# Editing a nanobody against a Microvirga DUF6894 protein

The surface this nanobody covered in the models was one face of a helix and the strands beside it, on a DUF6894 domain-containing protein from Microvirga. Every structure and binding effect described here was computed, not measured.

The target, possibly a single domain of the protein: MPRFYFAIQGLSVTEELGQIDLPNRTAAHDEALKAARAYRAALSRENMDPAHFAVVFDQRHRVVEVISFREV

The starting nanobody: QVQLVESGGGLVQAGGSLRLSCAASGSTSGILAMGWYRQAPGKQREVVATSNSGGGTNYADSVKGRFTISRDNDKNTVDLQMNNLKPEDTADYYCRADKFILGSGSEEYWGQGTQVTVSS

Computed backbone of the complex, before any changes:
């Protein structure tokens, strides 16, 4: 299974969430969506910074998925 | 497993200040947000303030302008500076951390609480 790397990216700070083996990019997208929803649930929607993203990288450090907190 | 330990509670006169501190230990990677909640006798637990790892903060309307949350990622601590305290701020204050675990989902962690009493 391919390995994917996940991060939460804000304006000036990136927090690495770690890595997991997943079957394909669709599964990686679904996992990033879950992470974005969990992160948003910790904040009030009225005060959430919309410039936050859940980002997925492949093993070559290429961005393969990006989910804006606005889309969740 | 994350353990949260609160400190800084006590008795204070109305108009006074207190600073609460919460230290996180154990498996602290992946904590997306930390925050303070409170529960007064006979009431439901309510959010007071939250801070995410990206620097975003959120406050309950009743504490805006009086309370300030701050987070130190190097020490894995979150503090709540409480100024201009009022008797209605009297409650047990609880630290909460939200952690996302890849493949498993979200988990929440709570401290044991610290009592704040504001006398008139």
């Amino acid at each position: 299974m391919p390995r994917f790397y996940f991060a939460i990216q804000g304006l000036s700070v990136t927090e690495e969430l770690g890595q997991i083996d997943l079957p394909n990019r669709t599964a990686a997208h679904d996992e990033a969506l879950k992470a974005a929803r969990a992160y948003r649930a910790a904040l009030s929607r009225e005060n959430m910074d919309p410039a936050h993203f859940a980002v997925v990288f492949d093993q070559r450090h290429r961005v393969v998925e990006v989910i804006s907190f606005r889309e969740v | 497993q994350v353990q949260l330990v609160e400190s800084g509670g006590g008795l204070v006169q109305a108009g006074g200040s207190l600073r609460l501190s919460c230290a996180a230990s154990g498996s602290t990677s992946g904590i997306l947000a930390m925050g303070w909640y409170r529960q007064a006798p006979g009431k439901q637990r309510e959010v007071v303030a939250t801070s995410n790892s990206g620097g975003g903060t959120n406050y309950a309307d009743s504490v805006k302008g009086r309370f300030t949350i701050s987070r130190d990622n190097d020490k894995n601590t979150v503090d709540l500076q409480m100024n201009n305290l009022k008797p209605e701020d009297t409650a047990d204050y609880y630290c909460r951390a939200d952690k996302f675990i890849l493949g498993s989902g979200s988990e929440e962690y709570w401290g044991q609480g610290t009592q704040v009493t504001v006398s008139s």

Numbering is sequential along each chain and follows no antibody scheme. Initially, binder L32 in CDR1 and N52 in CDR2 lay against the target's helix near Y39, while CDR3 placed F100 on the helix and L102 on the strands. Each candidate was made from the parent sequence, the best design so far, and its edits were kept only if it was predicted to do better.

1. D98E and I101S changed CDR3, where D98 had no steady contact and I101 only brushed target E31. The predicted effect on binding was favorable, and this became the parent sequence. E98 still had no steady partner and S101 still only brushed E31, so the contacts did not explain the gain.

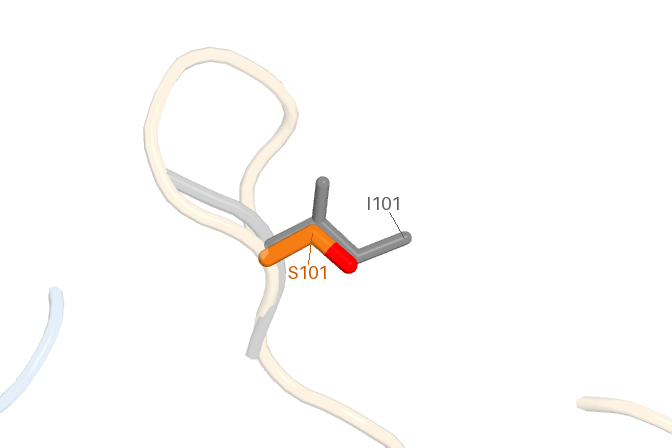
I101S, with no target residue close enough to draw; close-ups show old side chains in gray, new ones in orange and target residues in blue. Dashes in these pictures mark polar contacts in a single prediction; the text goes by what most predictions agree on, which may be fewer bonds.

2. G54V replaced a CDR2 glycine that grazed target L43, and L102H replaced the leucine resting on target F6 and the strand from L17 to I20. The predicted outcome for engagement was a large loss. The binder could not be placed reliably. A polar histidine may suit that largely greasy patch poorly, or valine may have strained the CDR2 turn.

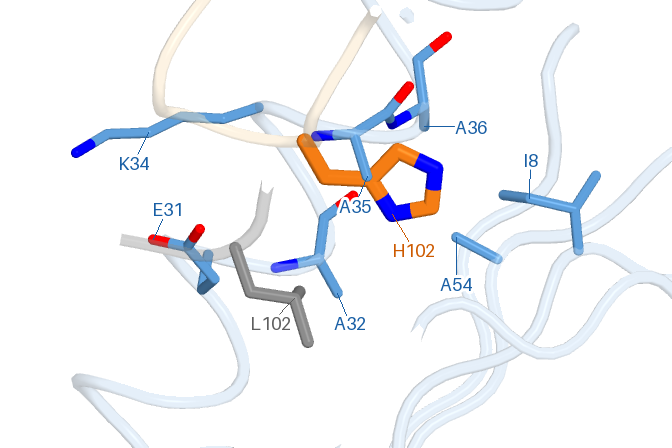
L102H laid onto the parent's pose, with target residues including I8, E31 and A35.

3. A33I in CDR1 came with S106P and E107K in CDR3. S106 had lightly touched target A38, while A33 and E107 had no steady partners. This form was predicted to grip the target less tightly. I33 reached target Y39 and A42, P106 stayed marginal at A38, and K107 found no partner. Nothing in those contacts accounted for the decline.

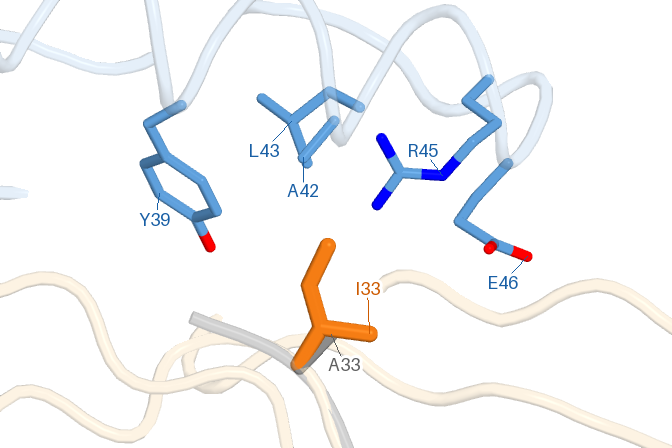
A33I beside target Y39, A42, L43, R45 and E46, with the old binder laid onto the new pose.

4. A33I and S106P returned, now with S29Q, at a CDR1 serine that skimmed target E15, E16 and L17. With these edits, predicted affinity climbed, giving a new parent sequence. The pose shifted: Q29 lay against target L17, I33 against A42, L43 and E46, and P106 against A38. Binder T50 gained a hydrogen bond to target E46 and N52 met target M48, although L32 left A38. Fuller contact with both strand and helix probably helped, but the difference from candidate 3 could reflect adding S29Q, omitting E107K or both.

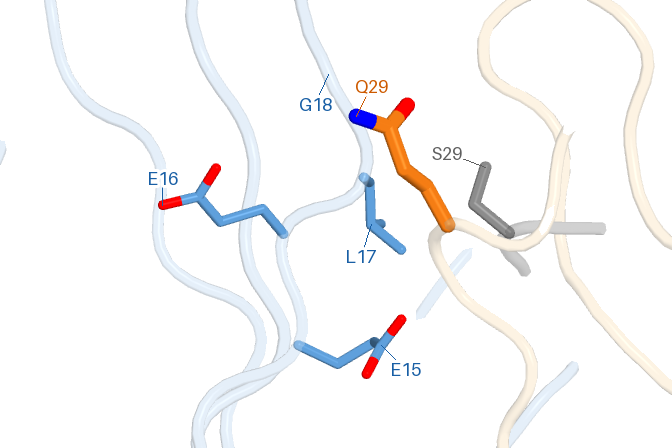
S29Q beside target E15, E16, L17 and G18.

5. N52Q and G56N altered CDR2 residues that respectively rested on and grazed target M48. F100N removed a ring that spanned target E31, K34, A35, A38 and Y39. The predicted direction for binding was sharply downward. No dependable pose emerged. Asparagine cannot cover a helix face as phenylalanine does, a plausible cause, though the CDR2 edits may have contributed.

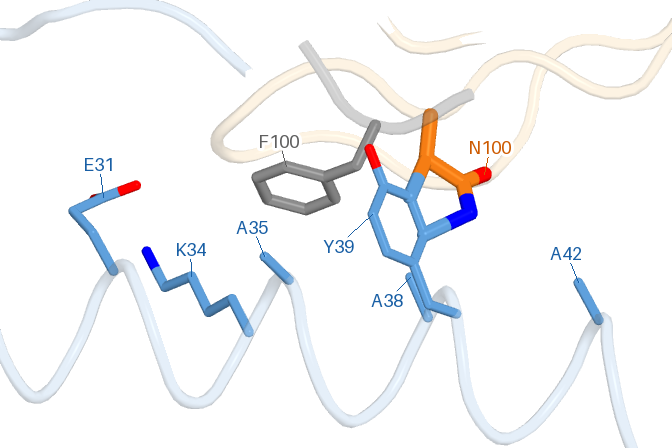
F100N with target E31, K34, A35, A38, Y39 and A42.

6. Q29S and I33A undid the edits that touched target L17 and the helix around A42, while K99G removed a CDR3 lysine that grazed target Y39. The modelled effect on binding was strongly detrimental. S29 and A33 barely reached the target, G99 had no steady contact, and the shifted pose lost binder G30's hydrogen bond to target Y39. Smaller side chains probably left CDR1 less supported, and glycine may have loosened CDR3.

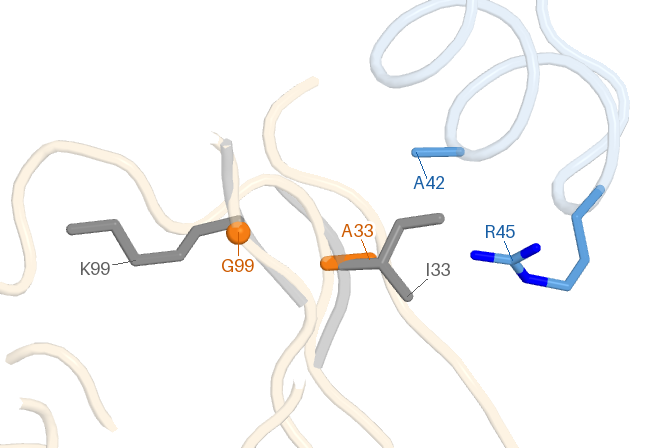
I33A and K99G with target A42 and R45, the old binder laid onto the new pose.

7. N58Q lengthened a CDR2 asparagine that hydrogen-bonded to the backbone of target E46, and L102Y replaced the leucine on the strands. The computed outcome was a heavy loss of engagement. The pose became uncertain. The extra methylene could have misplaced the amide, and tyrosine may have fitted the leucine's site badly.

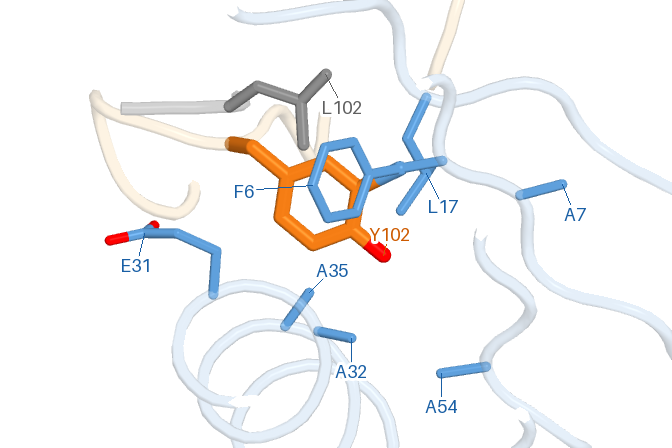
L102Y with target residues including F6, L17, E31 and A35.

8. G30T, S51Q and G103Y enlarged a small residue in each CDR. G30's backbone had hydrogen-bonded to target E15 and Y39, G103's to target E31, and S51 had just reached target M48. This form was expected to grip far less tightly. It had no trustworthy placement. Glycine lets a backbone approach closely and bend unusually, so either glycine edit might have disrupted those bonds.

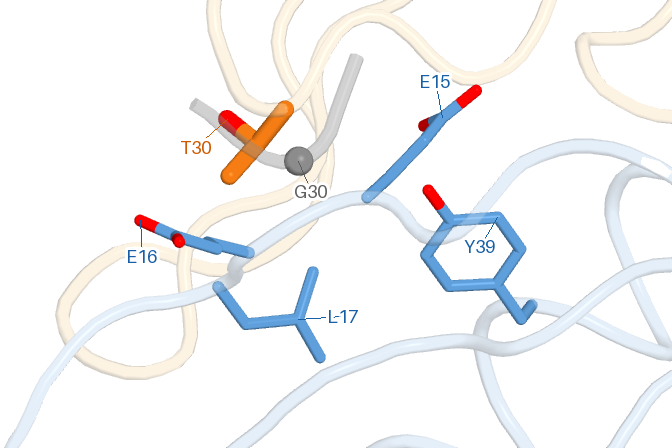
G30T with target E15, E16, L17 and Y39.

9. R96E reversed a CDR3 charge lying near the similarly positive target R45, and P106L replaced the proline on target A38. Predicted affinity fell steeply. E96 found no steady partner, while L106 still met A38. CDR2 rearranged its contacts, with N58 losing its bond to the target E46 backbone and T57 gaining one to that residue. Any relief from repulsion was apparently outweighed, perhaps by a change in CDR3's shape.

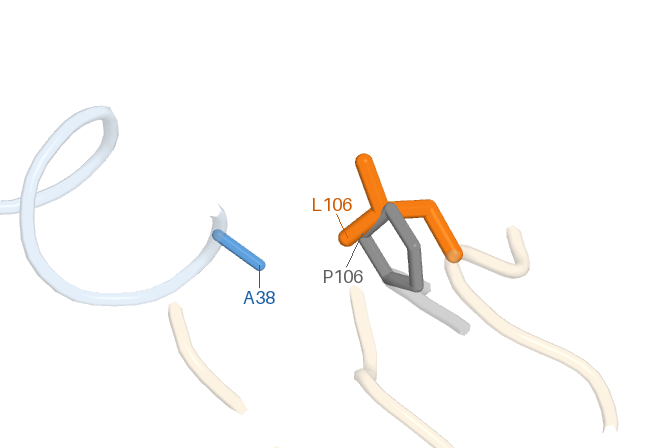
P106L beside target A38.

10. S53L changed a CDR2 serine at the edge of target V13, and L102K changed the leucine covering target F6 and I20. Modelled binding went sharply down. No convincing complex formed. Burying lysine's charge against nonpolar side chains would be costly, although S53L's share was unknown.

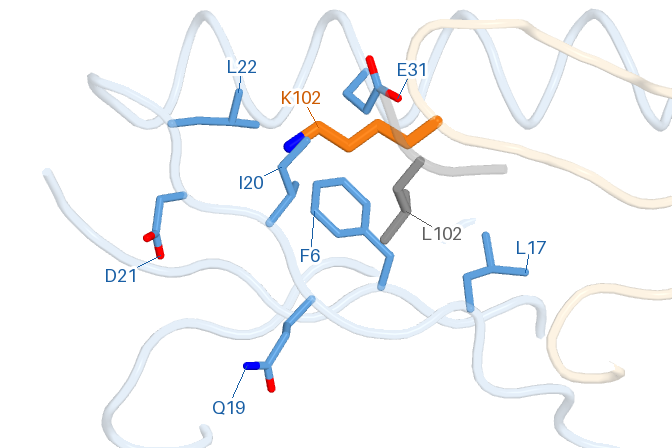
L102K laid onto the parent's pose, with target residues including F6, L17, Q19 and I20.

11. S53Y and K99M replaced residues with faint contacts to target V13 and Y39 respectively, and F100Y added a hydroxyl to the ring on the helix. The predicted effect was very unfavorable. Yet Y53 settled against target V13 and E15, and Y100 kept the helix contacts while hydrogen-bonding to target E31. M99 had no steady partner, and binder N58 lost some contact with target E46. These modest changes did not explain so large a drop.

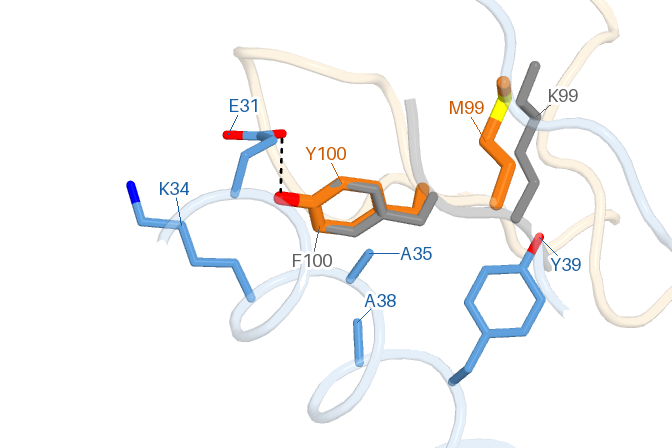
F100Y and K99M with target E31, K34, A35, A38 and Y39.

12. R96P and K99V replaced the CDR3 arginine near target R45 and the lysine skimming target Y39. The predicted outcome was a major loss. Neither new residue held a steady contact, and the hydrogen bonds from binder G30 to target Y39 and from T50 to target E46 disappeared. As in candidate 9, removing R96 brought no net benefit, hinting that it might support the loop.

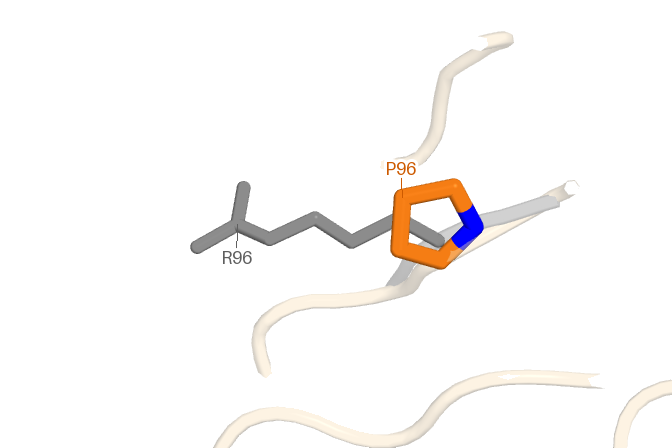
R96P, with the old binder laid onto the new pose and no target residue close enough to draw.

13. G54S, L102F and P106A changed residues that had grazed target V13, covered the strands and rested on target A38, respectively. This form was computed to hold on much less tightly. S54 hydrogen-bonded to target H52, and A106 lost A38. F102 kept target F6, Q19 and I20 but traded L17 and G18 for F4, E31 and A32, while binder F100 lost target E31 and K34. The larger ring may have reseated CDR3 at its neighbor's expense.

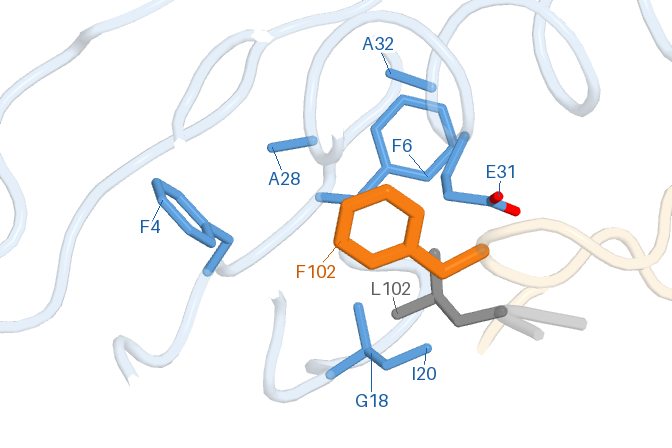
L102F with target residues including F4, F6, I20, E31 and A32.

14. L32V shortened the CDR1 leucine on target Y39 and L43, while F100W and L102Y enlarged the CDR3 residues on the helix and strands. Expected affinity dropped a long way. The binder had no well-defined position. All the new side chains could still make hydrophobic contact, suggesting that shape mattered too.

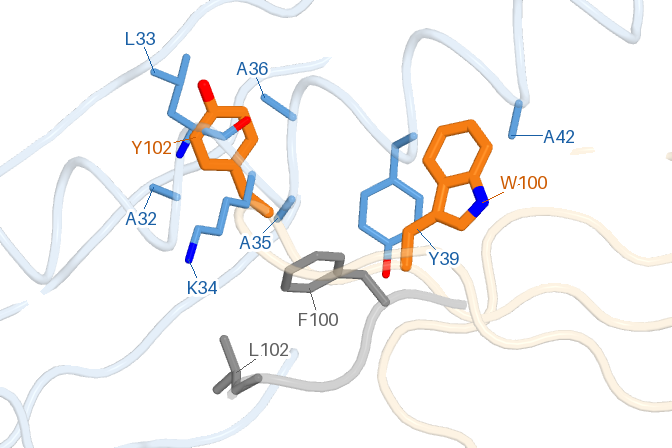
L102Y and F100W laid onto the parent's pose, with target residues including K34, A35 and Y39.

15. L32F, S53D and K99Y replaced the leucine on target Y39 and L43, the serine near target V13 and the lysine near Y39. The predicted direction was steeply downward. F32 kept Y39 but lost L43, Y99 had no steady contact, and D53 sat near the negative target E15. Hydrogen bonds from binder N58 and F100 also vanished. Charge repulsion and a poorly seated ring were both plausible causes.

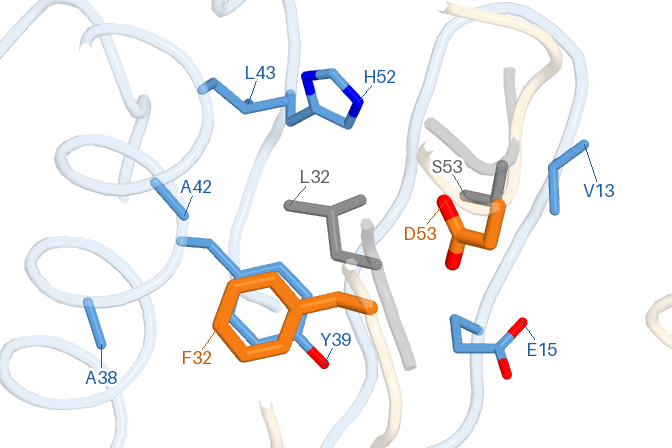
L32F and S53D with target residues including V13, E15, Y39 and L43.

16. I33M changed the isoleucine on target A42, L43 and E46, while S104R and E107K changed CDR3 residues without steady contacts. The predicted effect on binding was favorable, and this became the parent sequence. M33 kept those partners and added target M48, R104 brushed target E31, and K107 remained unpaired. Binder G30 gained a backbone-to-backbone hydrogen bond with target E16, and N58 bonded to target E46, although G30 and F100 lost their links to target Y39. Methionine's flexible reach may have helped, as may extra positive charge near an acidic surface.

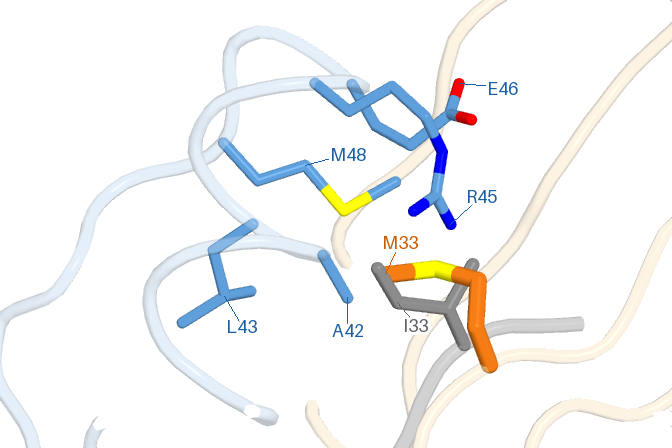
I33M with target A42, L43, R45, E46 and M48.

17. G30D replaced the glycine hydrogen-bonded to target E15 and E16, and N58L replaced the asparagine bonded to target E46. The modelled outcome was a severe loss. No pose was credible. Aspartate would bring negative charge toward those strand glutamates, and leucine cannot reproduce an amide's hydrogen bond.

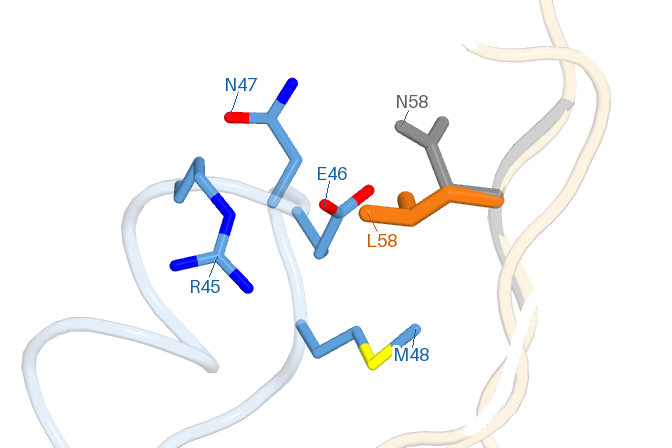
N58L laid onto the parent's pose, with target R45, E46, N47 and M48.

18. S53G, N58L and L102M changed the serine skimming target V13, E15 and Y39, the asparagine on target E46 and the leucine on the strands. This form was predicted to grip far more weakly. It took a different pose, with L58 on target G10, L11, A51 and F53, and M102 on target Y5. Altering contacts at both ends of the site may have let the original arrangement go.

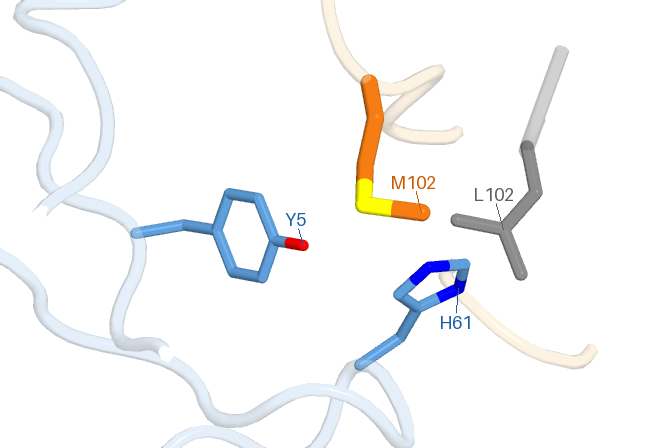
L102M with target Y5 and H61, the old binder laid onto the new pose.

19. Q29F replaced a glutamine now only skimming target E15 through G18, and L102W replaced the leucine beside that same strand. Computed affinity fell sharply. The model could not settle on a pose. The bulky rings may have crowded the strand, though neither was tested alone.

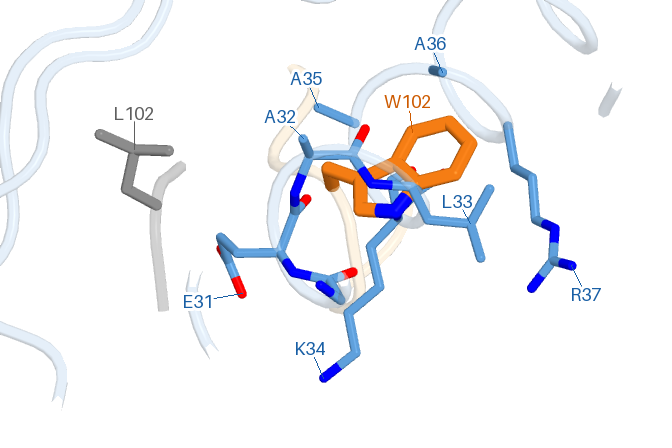
L102W laid onto the parent's pose, with target residues including E31, K34 and A35.

The best design overall was candidate 16, carrying S29Q, A33M, D98E, I101S, S104R, S106P and E107K. It was predicted to bind far better than the start, with a confidently modelled interface.

Its sequence: QVQLVESGGGLVQAGGSLRLSCAASGSTQGILMMGWYRQAPGKQREVVATSNSGGGTNYADSVKGRFTISRDNDKNTVDLQMNNLKPEDTADYYCRAEKFSLGRGPKEYWGQGTQVTVSS

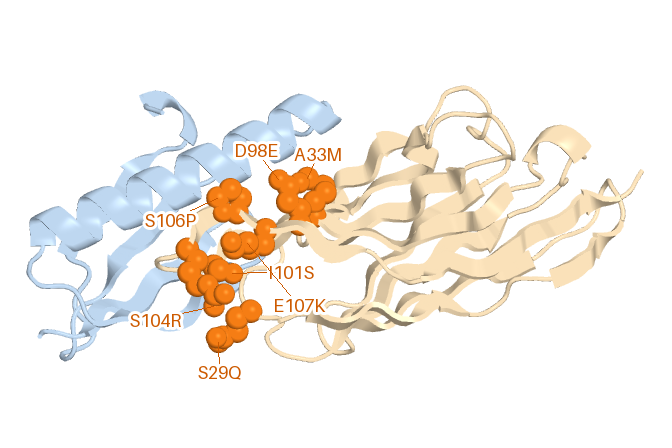
The final complex, with the target in pale blue, the binder in pale orange and side chains that differ from the start as orange spheres.

For this target, the predictions favored nonpolar side chains of the right shape: binder L102 on target F6 and L17 through I20, F100 along the helix from E31 to A38, L32 on Y39, P106 on A38, and a long, flexible M33 reaching from A42 to M48. Around them, they favored glycines at binder 30 and 103, whose backbones bonded to target E15, E16 and E31, and small polar T50 and N58 for target E46. In the final model, binder N52 also rested on target M48, and E98 formed a salt bridge with target R45.

The predictions argued against replacing L102 or F100, even with close relatives, against filling those glycine positions, and against placing acids near target E15 and E16. Candidates that changed binder S53, R96 or K99 also fared badly, despite those residues' slight or seemingly unfavorable contacts. Because edits always came in groups, these preferences are patterns across candidates, and no single edit's effect was isolated.